Substitutions in a minibinder against a Coat F domain protein

The starting design is a 72-residue minibinder that rests its second and third helices against a mostly helical surface of a Coat F domain protein from the Terrabacteria group. All structures and changes in binding described here are computed, and none is measured.

Target sequence: MNIKLTQKERMLLQDQKSHEELCVKKYTEAANKAQDPQLKQIFQKIGQHEQQHLNTINQILGGQVPQMNSGQQSQSQGQGNQQSGSQSNQGMKMMQSGGTPASYNQKDKELCDDLLMTEKYVSGTYDITIFECVDCNLRDTLNHIQKEEQQHGEEIFNYMYNQGMYTPQ

Starting design: GLSYSERERLKEYKAFLKFLEGNPKPVEFYEFLSGIAKRLMRKGVSFDQTESHMHLLARAFVAHRLARFLAQ

Predicted complex (target, then binder):
């Protein structure tokens, strides 16, 4: 669908492009640095998803908004499918999380801390940008991307929780 | 009375406002936020409070960018 962006919308979306470029770079580097193979796979998958977000933003800046087809796979693709096979250790991790020493790599924890904060940061930038846009298809597209950023945060949080990395408050 | 966590977050918010005067770009802003988060956590501010503060600052950054755009 064709769209003509206002100057305000273009400035905000060029900023969102920069945020998504940062996400792609950070997840690529984190996947290379992570020691735990499960964490490498999580970062690789999310990095591919962030590249899709970047591609979508570039389409919008080029004057095209993707159609948000009802029932299409993009809302569910990162939510349920990639996480279903990782339950084998959760009973043991839950028993450990109540004060038992964690056995994770400290560098992996630092990567998780950084990327979870990055997801919260990017989601926060979308809050303002979405409401400044006038086209409903554009807003829906950006809402969908923001929801996926929250899902990435959930994936990282769940990994951290299961590894005993999370400090309860 | 402000709590310890509130005082430390307020100090970082004031540093953030000064940083915004330089009209930073998104990458510079993220690096500045990362520094704030590290300092808060070293000082004992909880992970949850630190992350909530970062989420707040992200919205403030975009609002600042918008305000400068509207003033031109």
């Amino acid at each position: 669908m064709n769209i003509k962006l206002t100057q305000k919308e273009r400035m905000l979306l060029q900023d969102q492009k920069s945020h998504e470029e940062l996400c792609v770079k950070k997840y690529t580097e984190a996947a290379n640095k992570a020691q735990d193979p499960q964490l490498k796979q999580i970062f690789q998958k999310i990095g591919q998803h962030e590249q899709q977000h970047l591609n979508t933003i570039n389409q919008i800046l080029g004057g095209q908004v993707p159609q948000m087809n009802s029932g299409q796979q993009s809302q569910s693709q990162g939510q349920g499918n990639q996480q279903s096979g990782s339950q084998s250790n959760q009973g043991m991790k839950m028993m450990q999380s109540g004060g038992t020493p964690a056995s994770y790599n400290q560098k992996d924890k630092e990567l998780c801390d950084d990327l979870l904060m990055t997801e919260k940061y990017v989601s926060g930038t979308y809050d303002i940008t979405i409401f400044e846009c006038v086209d409903c298809n554009l807003r829906d597209t950006l809402n969908h991307i923001q929801k996926e950023e929250q899902q990435h945060g959930e994936e990282i949080f769940n990994y951290m929780y299961n590894q005993g990395m999370y400090t309860p408050q | 009375g402000l709590s310890y966590s509130e005082r430390e977050r307020l100090k970082e918010y004031k540093a953030f406002l000064k940083f915004l005067e330089g009209n930073p770009k998104p990458v510079e802003f993220y690096e500045f936020l990362s520094g704030i988060a590290k300092r808060l956590m070293r000082k004992g501010v909880s992970f949850d409070q630190t992350e909530s503060h970062m989420h707040l600052l992200a919205r403030a950054f975009v609002a600042h960018r918008l305000a400068r755009f509207l003033a031109q």

Binder helix 2 gathers F29, Y30 and L33 around target Y121. Helix 3 makes a longer run, from F47 beside target L116 and Y166, past target G124 and I128, to F69 beside target Q7 and M11. Each round makes one substitution in the parent, the best design so far.

Round 1 makes L33->Y in helix 2, where the leucine leans on target Y121. With the tyrosine in place, the binder is predicted to match the parent, which is retained. Y33 keeps the same partner, while binder Y30 loses its hydrogen bond to target D114. The larger ring seems to add nothing useful.

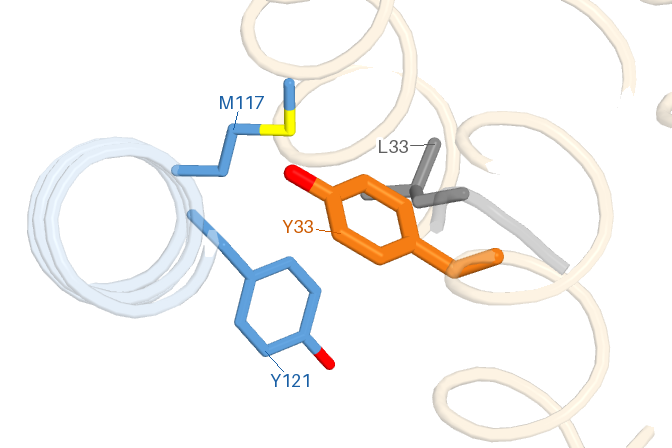
L33->Y near target M117 and Y121, with the old side chain in gray, the new one in orange and target residues in blue. Only one of the repeated predictions is pictured each time, with dashes for its possible hydrogen bonds; the description keeps to bonds found in a majority of the models.

Round 2 tests P26->T, replacing a helix 2 proline that contacts target D15, S18 and H19. The call is that predicted binding is flat, and proline stays. Threonine still meets S18 and H19, though not D15, so another compact residue appears adequate.

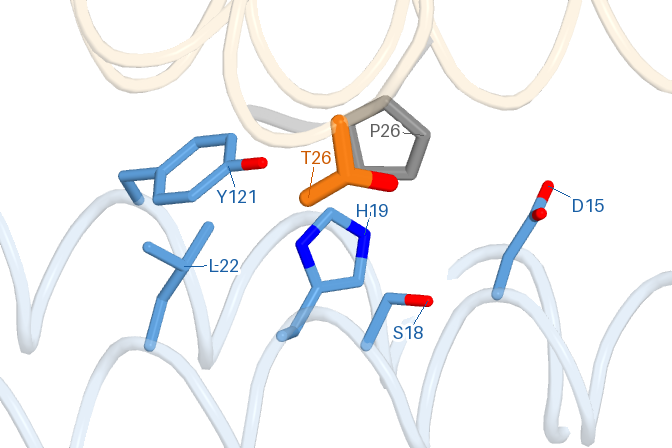
P26->T near target D15, S18 and H19.

Round 3 introduces F61->N in helix 3, where the phenylalanine only grazes target H19. The variant's computed binding underperforms the parent's. N61 forms a hydrogen bond to target Y121, but among other shifts, binder Y30 loses its bond to target K26 and binder F47 leaves target L116. The ring may help seat the helices despite its slight direct contact.

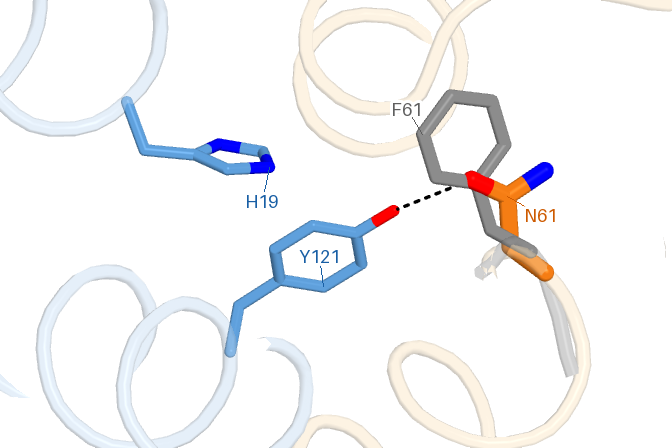
F61->N near target H19 and Y121.

Round 4 makes L66->W at a helix 3 position lying against target K8 and E132. With tryptophan in place, the binder is predicted to fall far below the parent. No reliable bound arrangement emerges, so the reason is uncertain, but the bulky indole may not fit.

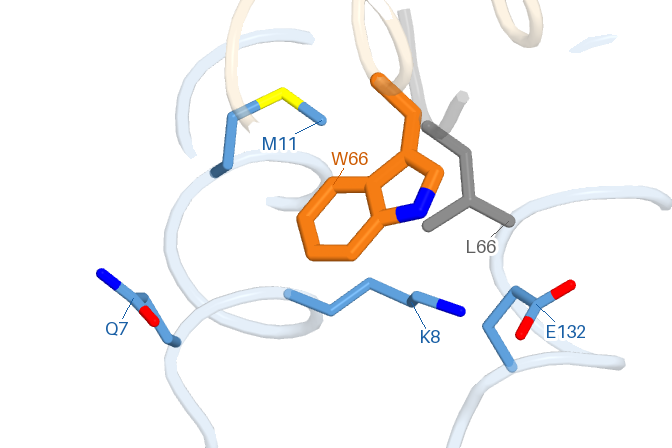
L66->W near target Q7, K8, M11 and E132.

Round 5 tests F47->M at the start of helix 3, where the ring meets target D113, L116 and Y166. Predicted binding is level, and the parent stands. Methionine reaches the same residues, which suggests that a flexible hydrophobic chain can replace the ring, although binder Y30 loses its hydrogen bonds to target K26 and D114.

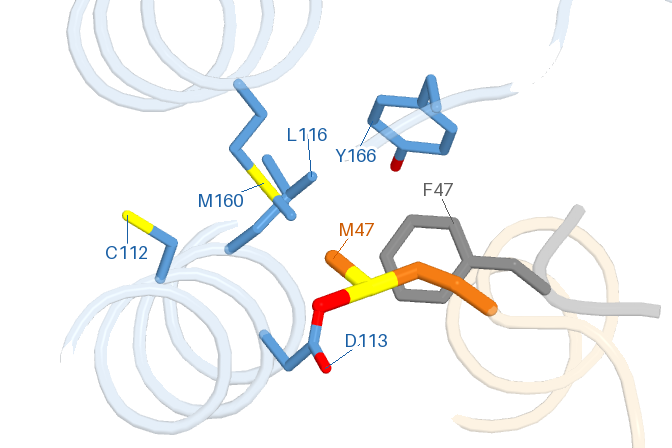
F47->M near target D113, L116 and Y166.

Round 6 introduces F29->A, removing a helix 2 ring that rests on target Y121. The variant's modelled binding far outperforms the parent's, and it becomes the new parent. Alanine hardly reaches Y121, but the backbone of binder P26 now forms a hydrogen bond to that tyrosine. Binder E51 and H55 gain contact with target M117 and S123, respectively, while Y30 loses its bond to target K26. The phenylalanine probably crowded Y121 and kept the helices from settling.

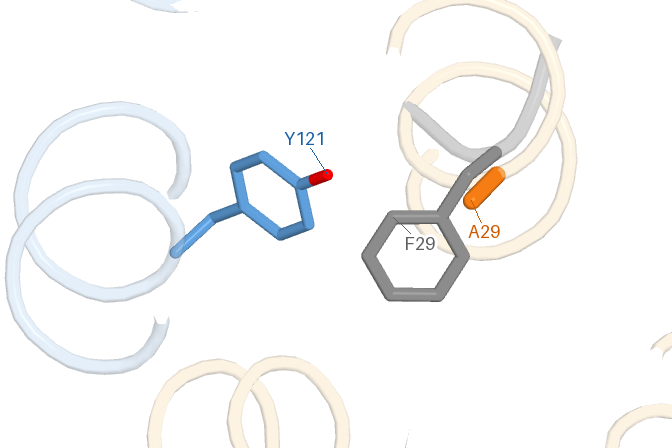
F29->A near target Y121.

Round 7 makes M54->Q in helix 3, where the methionine lies against target M117. With glutamine in place, the binder is expected to bind less well than the parent. The contact persists, so the likely cost is chemical: a polar amide is a poorer partner for the target's nonpolar methionine.

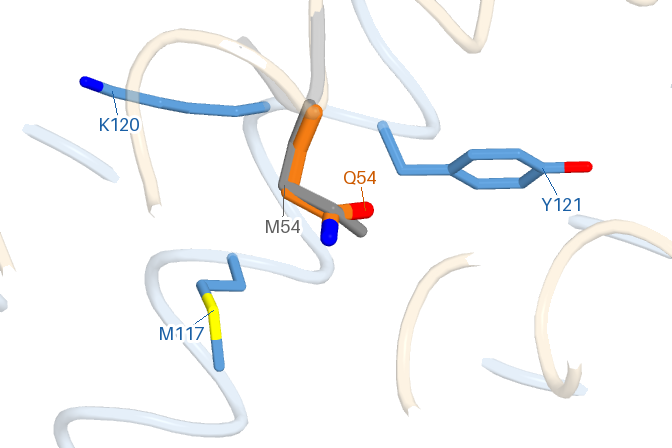
M54->Q near target M117, K120 and Y121.

Round 8 tests D48->Q early in helix 3, where the aspartate touches target Y166 and forms a hydrogen bond to it. The prediction is flat binding, so aspartate stays. Glutamine gives up that bond but contacts both Y166 and Q169 on the target loop, perhaps an even trade.

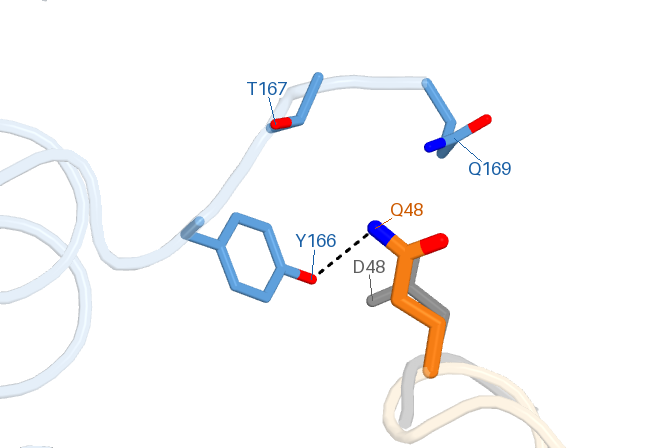
D48->Q near target Y166, T167 and Q169.

Round 9 repeats F47->M in the parent carrying A29, where the ring contacts target D113, L116, M117 and Y166. The variant's predicted binding parallels the parent's, and it is not carried forward. Methionine keeps only D113 and M117, and binder E51 comes close to the like-charged D113. These contacts do not explain why the result holds level.

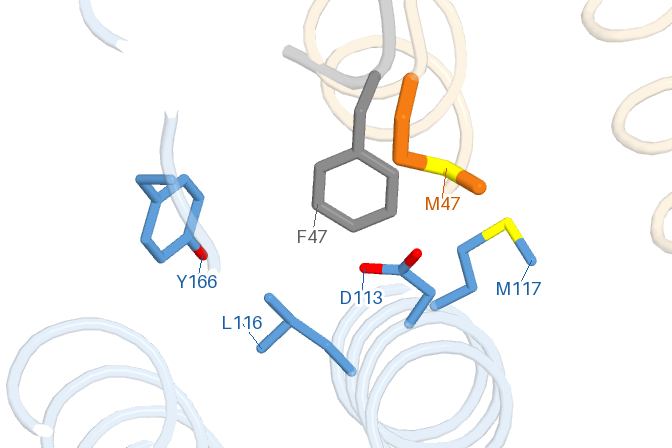
F47->M near target D113, L116, M117 and Y166.

Round 10 introduces A58->L in the middle of helix 3, facing target Y121 and G124. With leucine in place, the binder is predicted to underperform the parent by a wide margin. The complex cannot be modelled with confidence. A glycine lets a partner helix approach closely, and leucine plausibly wedges the two apart.

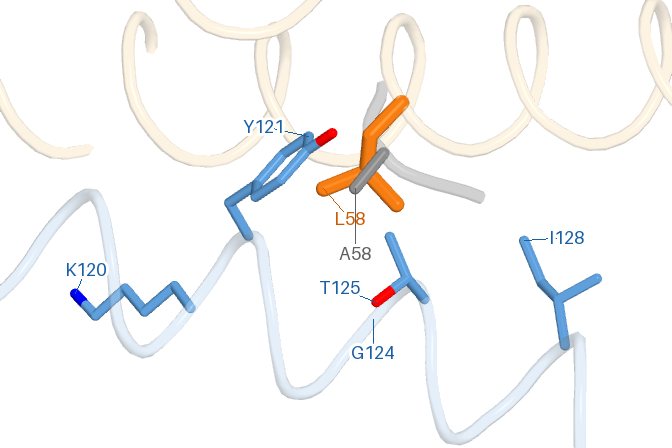
A58->L near target Y121, G124 and T125.

Round 11 returns to L33->Y, now alongside binder A29, with the leucine still against target Y121. This time the call is that predicted binding is down. Y33 keeps that contact and adds a hydrogen bond to the backbone of target M117, but binder M54 loses touch with M117. The bonds from binder P26 to target Y121 and from binder Y30 to target D114 also disappear. Bulk tolerated earlier may disturb the fit that A29 allows.

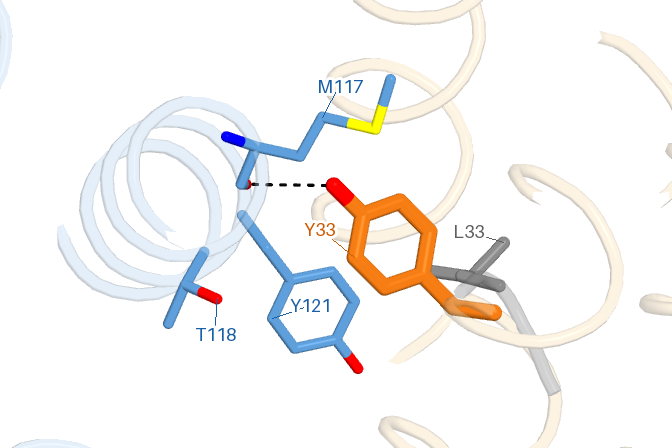
L33->Y near target M117, T118 and Y121.

Round 12 makes Y30->H in helix 2. The tyrosine nestles among target L22, K26, T118 and Y121, with hydrogen bonds to D114 and T118. The variant's computed binding falls short of the parent's. Histidine retains most of these neighbours but loses K26 and both bonds, probably because it is too short to reach where the hydroxyl did.

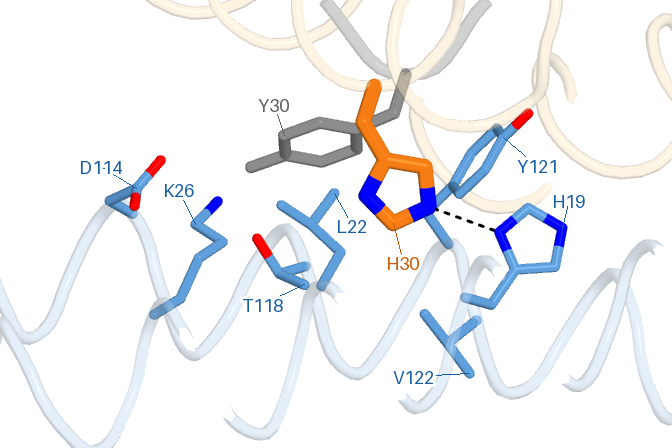
Y30->H near target L22, K26, D114, T118 and Y121.

Round 13 tests H55->S in helix 3. The histidine lies along target K120, S123 and G124, with hydrogen bonds to D127 and the G124 backbone. With serine in place, the binder is predicted to trail the parent. Serine merely brushes K120, and binder A58 and R59 lose contact with target G124 and D127, respectively. The short side chain apparently cannot span the gap.

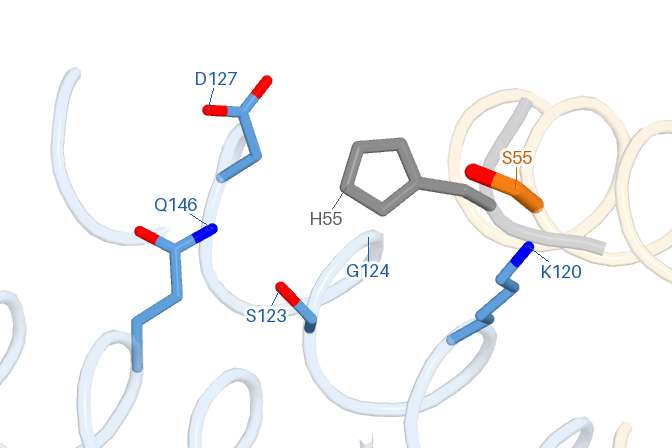
H55->S near target K120, S123, G124 and D127.

Round 14 introduces V62->A, trimming a helix 3 valine that sits against target T125 and I128. Predicted binding is about unchanged, and valine stays. Alanine keeps both partners, so the extra methyl groups seem dispensable, even though binder F47 and H55 shed some contacts.

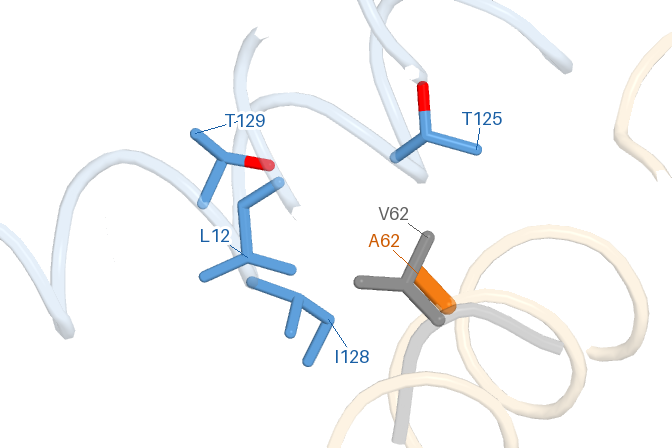
V62->A near target T125 and I128.

Round 15 makes L66->V, where the leucine contacts target K8 and E132. The variant's predicted binding outperforms the parent's, and the substitution is carried forward. Valine keeps E132 and exchanges K8 for the nonpolar target L12. Binder R65 gains contact with target M11, and Y30 regains its bond to target K26. A compact hydrophobic residue probably seats this end of helix 3 better, consistent with the tryptophan result.

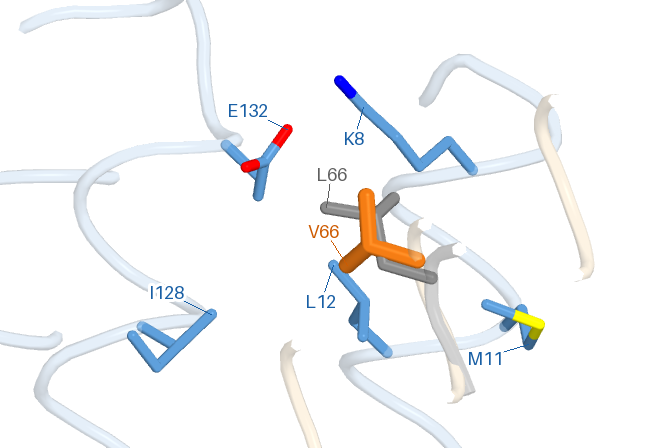
L66->V near target K8, L12 and E132.

Round 16 tests L33->A, shortening the leucine beside target Y121. With alanine in place, the binder is predicted to outbind the parent and replaces it. A33 still touches Y121, and binder T50, H55 and F61 gain contact with target M117, K120 and H19, respectively. Losses include the salt bridge from binder E51 to target K120 and the bond from binder P26 to Y121. Less bulk may let helix 3 settle more favorably, which would also fit tyrosine's failure to help here.

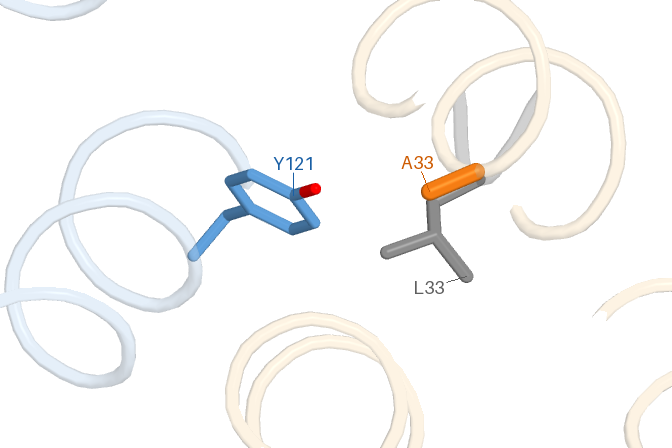
L33->A near target Y121.

The best design overall is F29->A/L33->A/L66->V. It is predicted to bind far better than the starting design, and its interface is modelled with confidence.

Final design: GLSYSERERLKEYKAFLKFLEGNPKPVEAYEFASGIAKRLMRKGVSFDQTESHMHLLARAFVAHRVARFLAQ

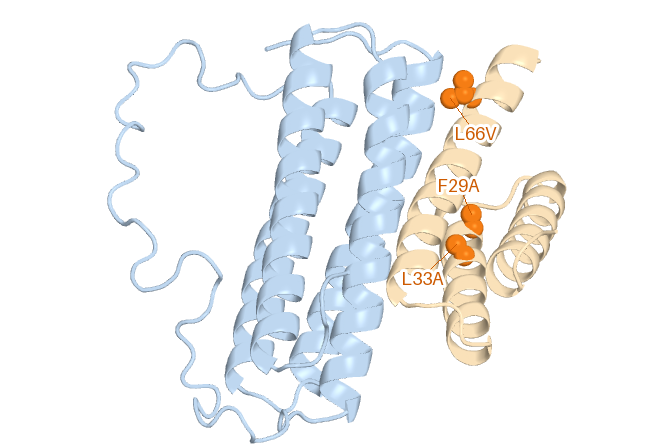
The final complex, with the target in pale blue, the binder in pale orange and the side chains of F29->A/L33->A/L66->V as orange spheres.

The predictions favor a binder that leaves room around target Y121 and G124, with alanine at binder positions 29, 33 and 58, and that offers a compact hydrophobic valine at 66 to target L12. Longer side chains are favored where reach or chemistry seems to matter: binder Y30 toward target L22 and T118, nonpolar M54 against target M117, H55 near target K120, and aromatic F61 beside target H19. Binder positions 26, 47, 48 and 62 tolerate the replacements tried. The predictions argue against bulk at 29, 33, 58 and 66, polar amides at 54 and 61, and shorter side chains at 30 and 55. Overall they appear to reward a close fit of both helices more than any single added hydrogen bond.